The binder, an antibody Fv, covers a largely helical surface of a bacterial SCP orthologue domain-containing protein from Bifidobacteriaceae. This surface mixes nonpolar proline, isoleucine and phenylalanine side chains with arginines and acidic residues.

Target sequence: MVVILERDIKRGQCAWKAWCESANKAFNNGEEAIQITSDILNISPIDEALAVRYSLYLLENKVPGCAVEVRVAPFGAVKILEGPASDPHNLTPPDVIELDPQVWLRISCGITSWQQEKQCGHISAIGERDDLSDILPLDINL

Starting design: VH: QVQLQESGPGLVKPSQTLSLTCSFSGFSLSTGGVGVGWIRQPSGKGLEWLAHILYDDRKSYNPSLKSRLTISKDTSKNQVSLKITSVTAADTAVYFCAHEDFWPDQDDYWGQGTLVTVSS VL: DIQMTQSTSSLSASVGDRVTITCRASQSVKDILNWYQQKPGKAVKLLIYYADILASGVPSRFSGSGSGTDYTLTISSLQQEDFATYFCQQLHKLPNTFGQGTKLEIK

Predicted starting complex, target first:
Amino acid sequence: MVVILERDIKRGQCAWKAWCESANKAFNNGEEAIQITSDILNISPIDEALAVRYSLYLLENKVPGCAVEVRVAPFGAVKILEGPASDPHNLTPPDVIELDPQVWLRISCGITSWQQEKQCGHISAIGERDDLSDILPLDINL
Amino acid sequence: QVQLQESGPGLVKPSQTLSLTCSFSGFSLSTGGVGVGWIRQPSGKGLEWLAHILYDDRKSYNPSLKSRLTISKDTSKNQVSLKITSVTAADTAVYFCAHEDFWPDQDDYWGQGTLVTVSS
Amino acid sequence: DIQMTQSTSSLSASVGDRVTITCRASQSVKDILNWYQQKPGKAVKLLIYYADILASGVPSRFSGSGSGTDYTLTISSLQQEDFATYFCQQLHKLPNTFGQGTKLEIK
Repeated sequence: MVVILERDIKRGQCAWKAWCESANKAFNNGEEAIQITSDILNISPIDEALAVRYSLYLLENKVPGCAVEVRVAPFGAVKILEGPASDPHNLTPPDVIELDPQVWLRISCGITSWQQEKQCGHISAIGERDDLSDILPLDINL
Repeated sequence: QVQLQESGPGLVKPSQTLSLTCSFSGFSLSTGGVGVGWIRQPSGKGLEWLAHILYDDRKSYNPSLKSRLTISKDTSKNQVSLKITSVTAADTAVYFCAHEDFWPDQDDYWGQGTLVTVSS
Repeated sequence: DIQMTQSTSSLSASVGDRVTITCRASQSVKDILNWYQQKPGKAVKLLIYYADILASGVPSRFSGSGSGTDYTLTISSLQQEDFATYFCQQLHKLPNTFGQGTKLEIK
């Protein structure tokens, strides 16, 4: 149920910050932002998973709620944003946003924007709340 | 329940291409969060990580072996293959394949290994 | 590449002894470190992951500790079946390099 275990929060923070710092270096050295991935950064899958889970944890804390599920398979998912007042007759599941780990990591640290990734077809969104650009990127210093 | 088995030629002549197959059960590379890696061990020596291939088709290779390595998968057959070109006696080793699980429970399982000897 | 060093290549001990095996990384591996047991003719067995988490089915006499660059594997009361070679591996950066191993022999 939780996106990151308490014992892993510090490791996740370090992994996400390191991912963001490495991505910024690669961009400043001439890499095209949309092409930046963990492979290009020489970041192992374990650190990638930690970075995704921690950044999703930050998102969940920034905008808590149950209206939208953000899925970054296979590493994690969170529910965010407050929905309308509860309606006991409405059993509709939350709106769904789905994106790959590399896409999420780029957006989370501001290497690319929500609109850039959406224009490339990297974001799958079902429902009314399909744009998180107002709440991204996440704050790397938190 | 996770099981891996290596198969290979046993004996390979210098300059030829070494081909290895890992057959596995108890998981699928179409499932997220997993991979298969190759490791080798020369007689009486330490372990050397060679390559892995992940569920999403990402491939990574040990840079010390440069471009001699090629890893591939056949998800429908539950198989991963490794090729090493231009082999020498230095490539004589026991070759292992191993399951890699990236979270939440890291249970890594290895095959028993297959000996490959490079000799004329 | 991150180099992993196990300074002791072989260690003699008796059943019942407390044994420690050390592993040093050339740079911090952020606790993303595994310990393995290897016996001749058997598959390599994962003992410890994330530096200090016991893998499923591993006896509680095994434990891991350390951080940053310095890590240890401890066997609190050595059993007959524990005579084997032990390797560390870092999984922080590719390639995921191994230590050269420490062989634990019966005294």

Numbering is sequential along each chain; binder residues are marked VH or VL, and unmarked residues belong to the target. All structures and outcomes here are computed predictions, with no experimental measurement behind them. Each mutant is built on and compared with the baseline, the best design so far.

## VH Tyr55 to Val, VL His92 to Tyr

VH Tyr55 rests against the target's Pro74, while VL His92 hydrogen-bonds to Asp47 and makes a backbone hydrogen bond with Ser44. Predicted affinity falls when they become Val and Tyr. The mutant cannot be placed reliably on the target, and either replacement could be responsible.

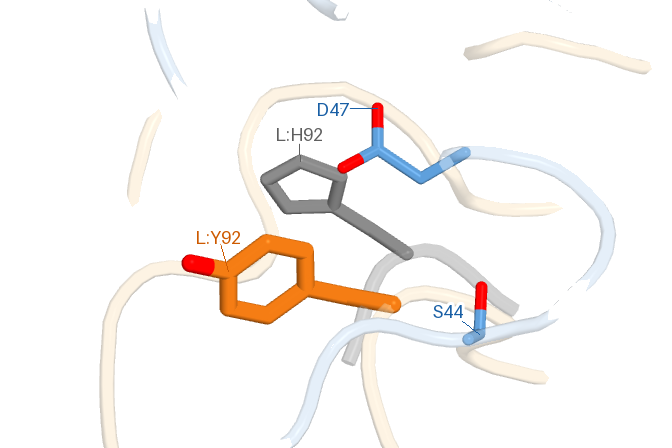
VL His92 to Tyr beside Ser44 and Asp47, with the old side chain gray, the new one orange and target residues blue. These views use one predicted model apiece and draw its polar contacts as dashes; a bond that most other predictions lack is treated as absent in the text.

## VH Tyr55 to Val, VL Leu91 to Asn

The same VH replacement, at the Pro74 contact, now accompanies Asn in place of VL Leu91, which touches Ile46 and has a backbone hydrogen bond with Ser44. The calculation disfavors the pair. No dependable binding geometry emerges, but both replacements plausibly remove useful nonpolar packing.

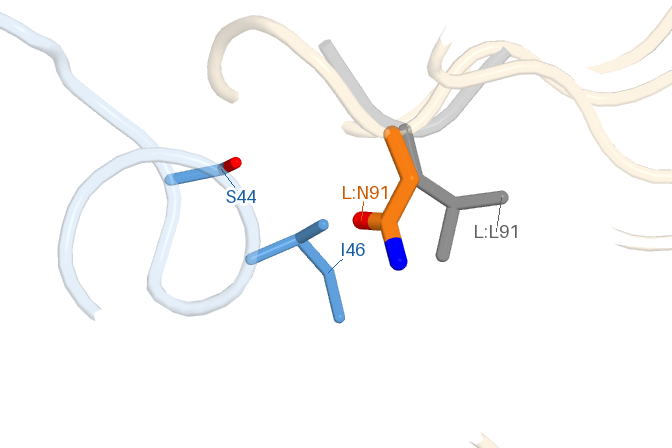
VL Leu91 to Asn, with target Ser44 and Ile46.

## VH Gly33 to Ala

VH Gly33, in CDR-H1, only grazes Pro74. Adding a methyl group brings a predicted gain, and this mutant becomes the baseline. The alanine lies against Pro74 and Phe75, probably filling a small nonpolar gap. Elsewhere, VL Tyr50 picks up contact with Leu50.

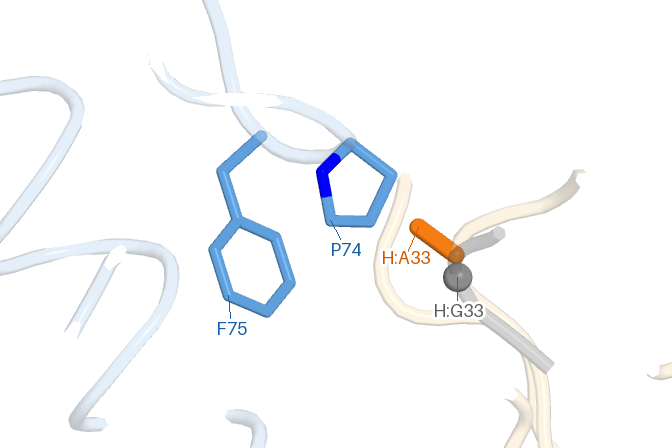
VH Gly33 to Ala, with target Pro74 and Phe75.

## VH Tyr55 to Arg, VH Trp103 to Met

VH Tyr55 leans on Pro74, and VH Trp103 of CDR-H3 lightly brushes Arg53 and Pro74. Replacing both aromatics causes a large predicted loss. The new contacts are uncertain, though a charged arginine may be a poor substitute for a ring lying against proline.

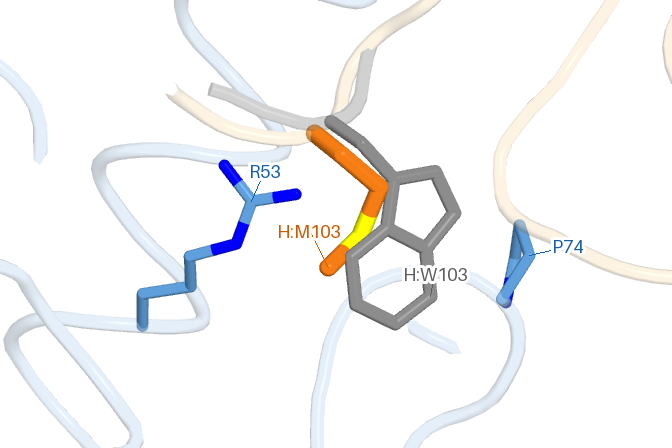
VH Trp103 to Met, with target Arg53 and Pro74.

## VH Phe102 to Ile, VH Pro104 to Asn

In CDR-H3, VH Phe102 covers Pro45 and Ile46 and makes a backbone hydrogen bond with Arg53; VH Pro104 just reaches Arg7 and Arg53. This mutant is far inferior by the score and lacks a trustworthy modelled complex. Losing the aromatic ring may weaken packing, while losing proline may loosen the loop.

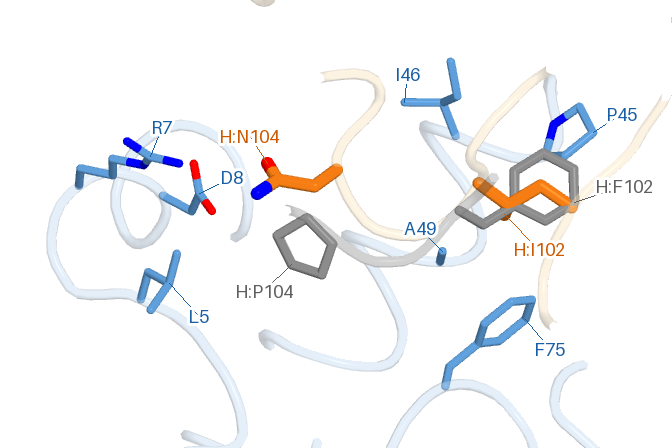
VH Phe102 to Ile and VH Pro104 to Asn, with target residues including Arg7, Pro45 and Ile46.

## VH Pro104 to Asp, VL Ile53 to Asp

Aspartate replaces both VH Pro104, which skims Arg7 and Arg53, and VL Ile53, which meets Arg7 from CDR-L2. The combination is predicted to be about neutral, so the baseline stays. VL Asp53 forms salt bridges with Arg7 and Arg11, while VH Asp104 hardly contacts Arg53. The cost of desolvating charges or losing proline may offset the new pairing.

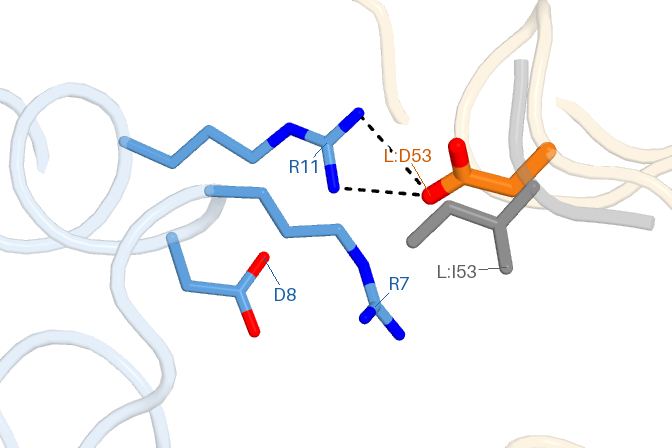
VL Ile53 to Asp, with target Arg7, Asp8 and Arg11.

## VH Arg58 to Lys

VH Arg58, in CDR-H2, forms a salt bridge with Glu48. With lysine there, predicted affinity falls sharply, and the binder's placement becomes uncertain. Since the charge is retained, this single replacement suggests that arginine's reach or its flat, hydrogen-bonding guanidinium group matters.

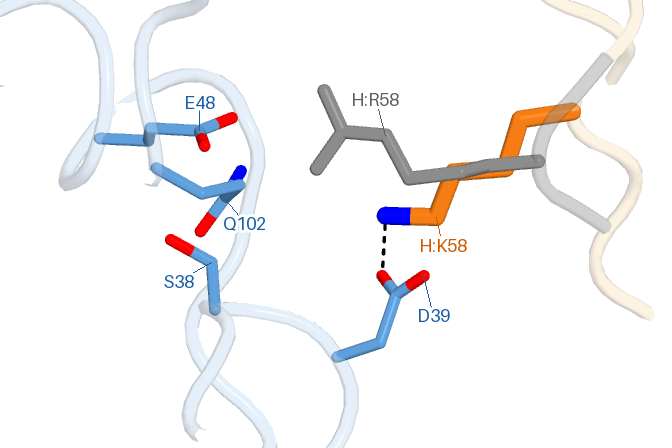
VH Arg58 to Lys, with target Ser38, Asp39, Glu48 and Gln102.

## VH Arg58 to Tyr, VL Ile53 to Asp

Here VH Arg58, the partner of Glu48, changes along with VL Ile53, the neighbor of Arg7. The result is strongly disfavored by the calculation, with no reliable contacts to inspect. VL Asp53 is tolerated in the neutral pair above, so loss of the Glu48 salt bridge is the likelier cause.

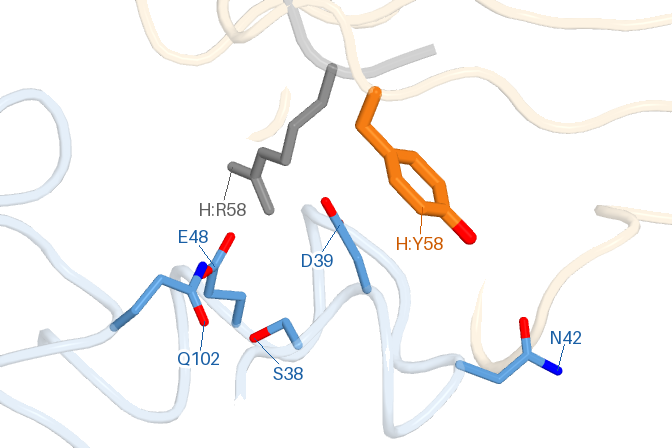
VH Arg58 to Tyr, with target residues including Asp39, Asn42 and Glu48.

## VH Ala33 to Phe

VH Ala33 sits against Pro74 and Phe75. Enlarging it to phenylalanine is predicted to be highly deleterious. No convincing arrangement of the complex results; the space seems to suit a methyl group but not a ring.

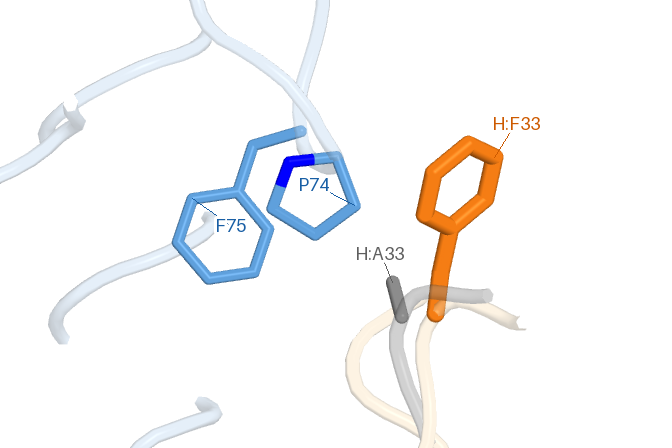
VH Ala33 to Phe, with target Pro74 and Phe75.

## VH Ala33 to Trp, VH Phe102 to Thr

This mutant enlarges VH Ala33, next to Pro74 and Phe75, and shrinks VH Phe102, which contacts Pro45, Ile46 and Arg53. A large predicted loss follows, leaving the geometry unresolved. Crowding at the first site and lost nonpolar contact at the second could each contribute.

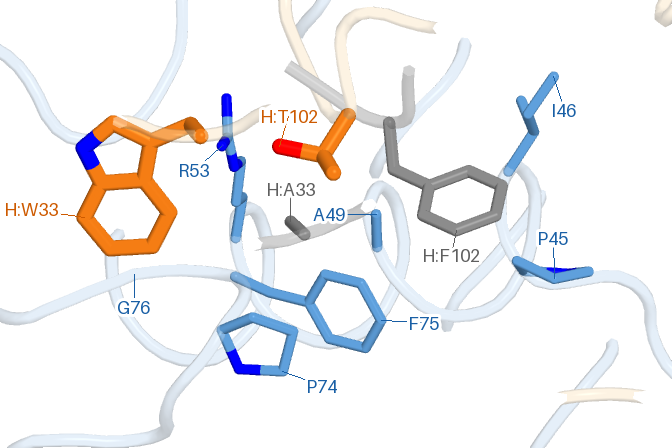
VH Ala33 to Trp and VH Phe102 to Thr, with target residues including Pro45, Ile46, Pro74 and Phe75.

## VH Arg58 to Ile, VH Pro104 to Ser

VH Arg58 pairs with Glu48, whereas VH Pro104 has only marginal contact with Arg7 and Arg53. By the score, the double replacement is far inferior. Its binding mode is unclear, but isoleucine cannot form a salt bridge, and serine may add unwanted loop flexibility.

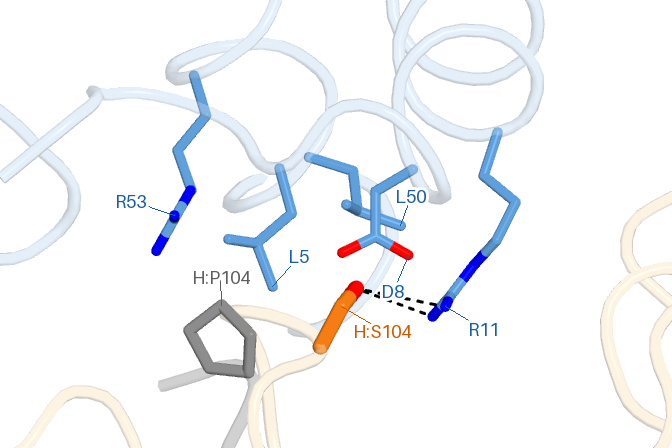
VH Pro104 to Ser, with target residues including Leu5, Leu50 and Arg53.

## VL Ile53 to Glu, VL Asn96 to Tyr

VL Ile53 lies against Arg7, and VL Asn96 in CDR-L3 has no consistent target contact. Predicted affinity rises, and both replacements enter the baseline. VL Glu53 keeps the packing against Arg7 and adds salt bridges with Arg7 and Arg11, while VL Tyr96 grazes Ser44 and Pro45. Charge complementarity is a plausible reason, although neither replacement is tested alone.

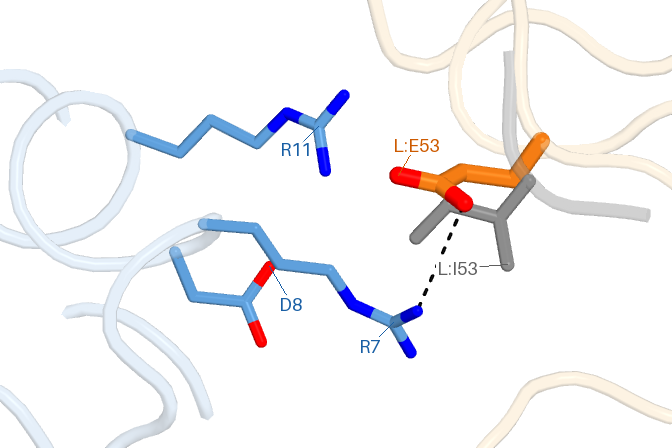
VL Ile53 to Glu, with target Arg7, Asp8 and Arg11.

## VH Tyr55 to Met, VL Tyr96 to Ser

VH Tyr55 rests on Pro74, and VL Tyr96 lightly touches Ser44 and Pro45. Exchanging both is predicted to be deleterious. The methionine still reaches Pro74, but the serine makes no steady contact. VH Ala33 and VH Trp103 also lose their packing with Phe75, and VH Arg58 with Asp39, suggesting that one or both tyrosines help seat the wider interface.

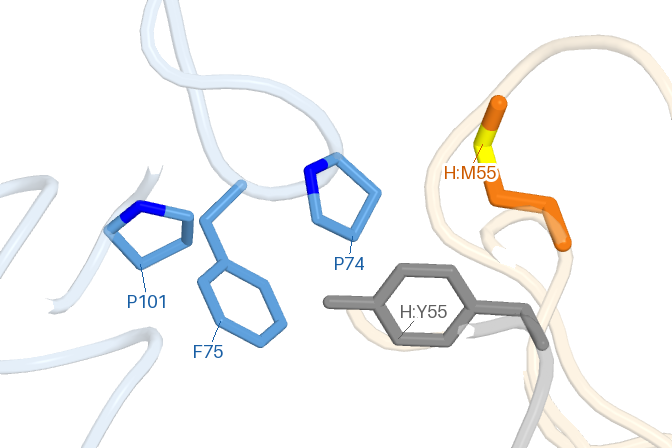
VH Tyr55 to Met, with target Pro74, Phe75 and Pro101.

## VH Trp103 to Thr, VL Leu94 to Val

In this baseline, VH Trp103 presses against Arg53 and Phe75, and VL Leu94 has a backbone hydrogen bond with Asn42. The calculation favors the two smaller residues, and both are kept. The threonine only brushes Arg53, and the valine preserves the hydrogen bond. Elsewhere, VH Pro104 gains a backbone hydrogen bond with Arg7, VL Asp31 a salt bridge with Arg11, and VL Tyr96 firmer contact with Ser44. The benefit may therefore be indirect, with less bulk letting the loops settle.

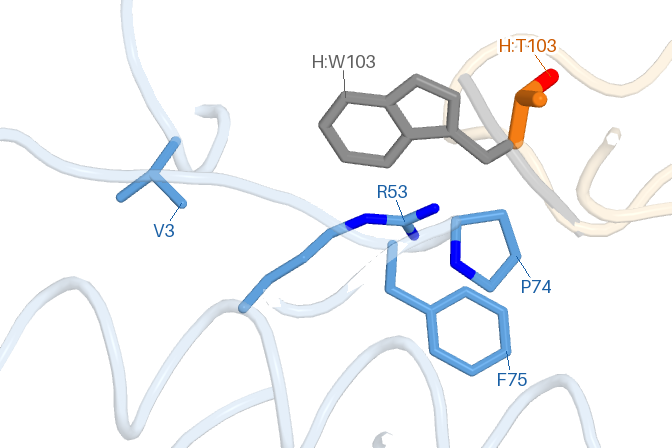
VH Trp103 to Thr, with target Val3, Arg53, Pro74 and Phe75.

## The final design and the target's preferences

The best design carries VH Gly33 to Ala, VH Trp103 to Thr, VL Ile53 to Glu, VL Leu94 to Val and VL Asn96 to Tyr. It is far superior to the start by the score, and its interface is predicted with confidence.

Final design: VH: QVQLQESGPGLVKPSQTLSLTCSFSGFSLSTGAVGVGWIRQPSGKGLEWLAHILYDDRKSYNPSLKSRLTISKDTSKNQVSLKITSVTAADTAVYFCAHEDFTPDQDDYWGQGTLVTVSS VL: DIQMTQSTSSLSASVGDRVTITCRASQSVKDILNWYQQKPGKAVKLLIYYADELASGVPSRFSGSGSGTDYTLTISSLQQEDFATYFCQQLHKVPYTFGQGTKLEIK

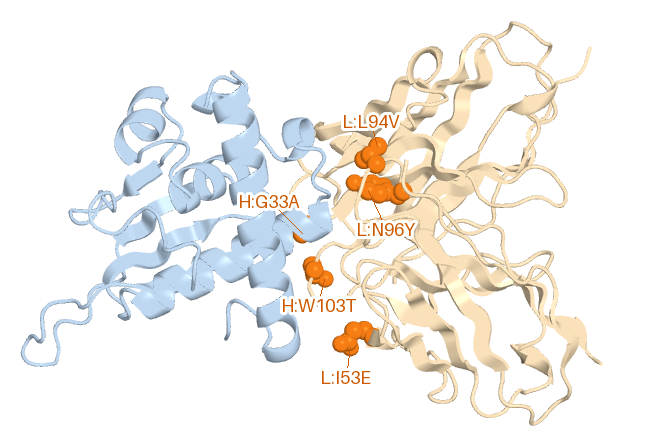
The final complex, with the target pale blue, the binder pale orange and side chains that differ from the start as orange spheres.

The predictions favor snug nonpolar coverage of two patches. Pro45 and Ile46 are covered chiefly by aromatic and aliphatic residues, including VH Phe102, VH Leu54 and VL Leu91. Pro74 and Phe75 suit a small alanine at VH 33 alongside VH Tyr55. Among the charged sites, Glu48 is best matched by arginine at VH 58, while Arg7 and Arg11 pair with acidic residues at VH 105 and VL 31, 52 and 53. CDR-L3 supplies hydrogen bonds to Asn42, Ser44 and Asp47.

The calculations argue most directly against a bulky ring at VH 33 and against replacing VH Arg58, even with lysine. They also favor keeping VH Tyr55, VH Phe102, VL Leu91 and VL His92, and using smaller side chains at VH 103 and VL 94, though that evidence comes only from paired replacements.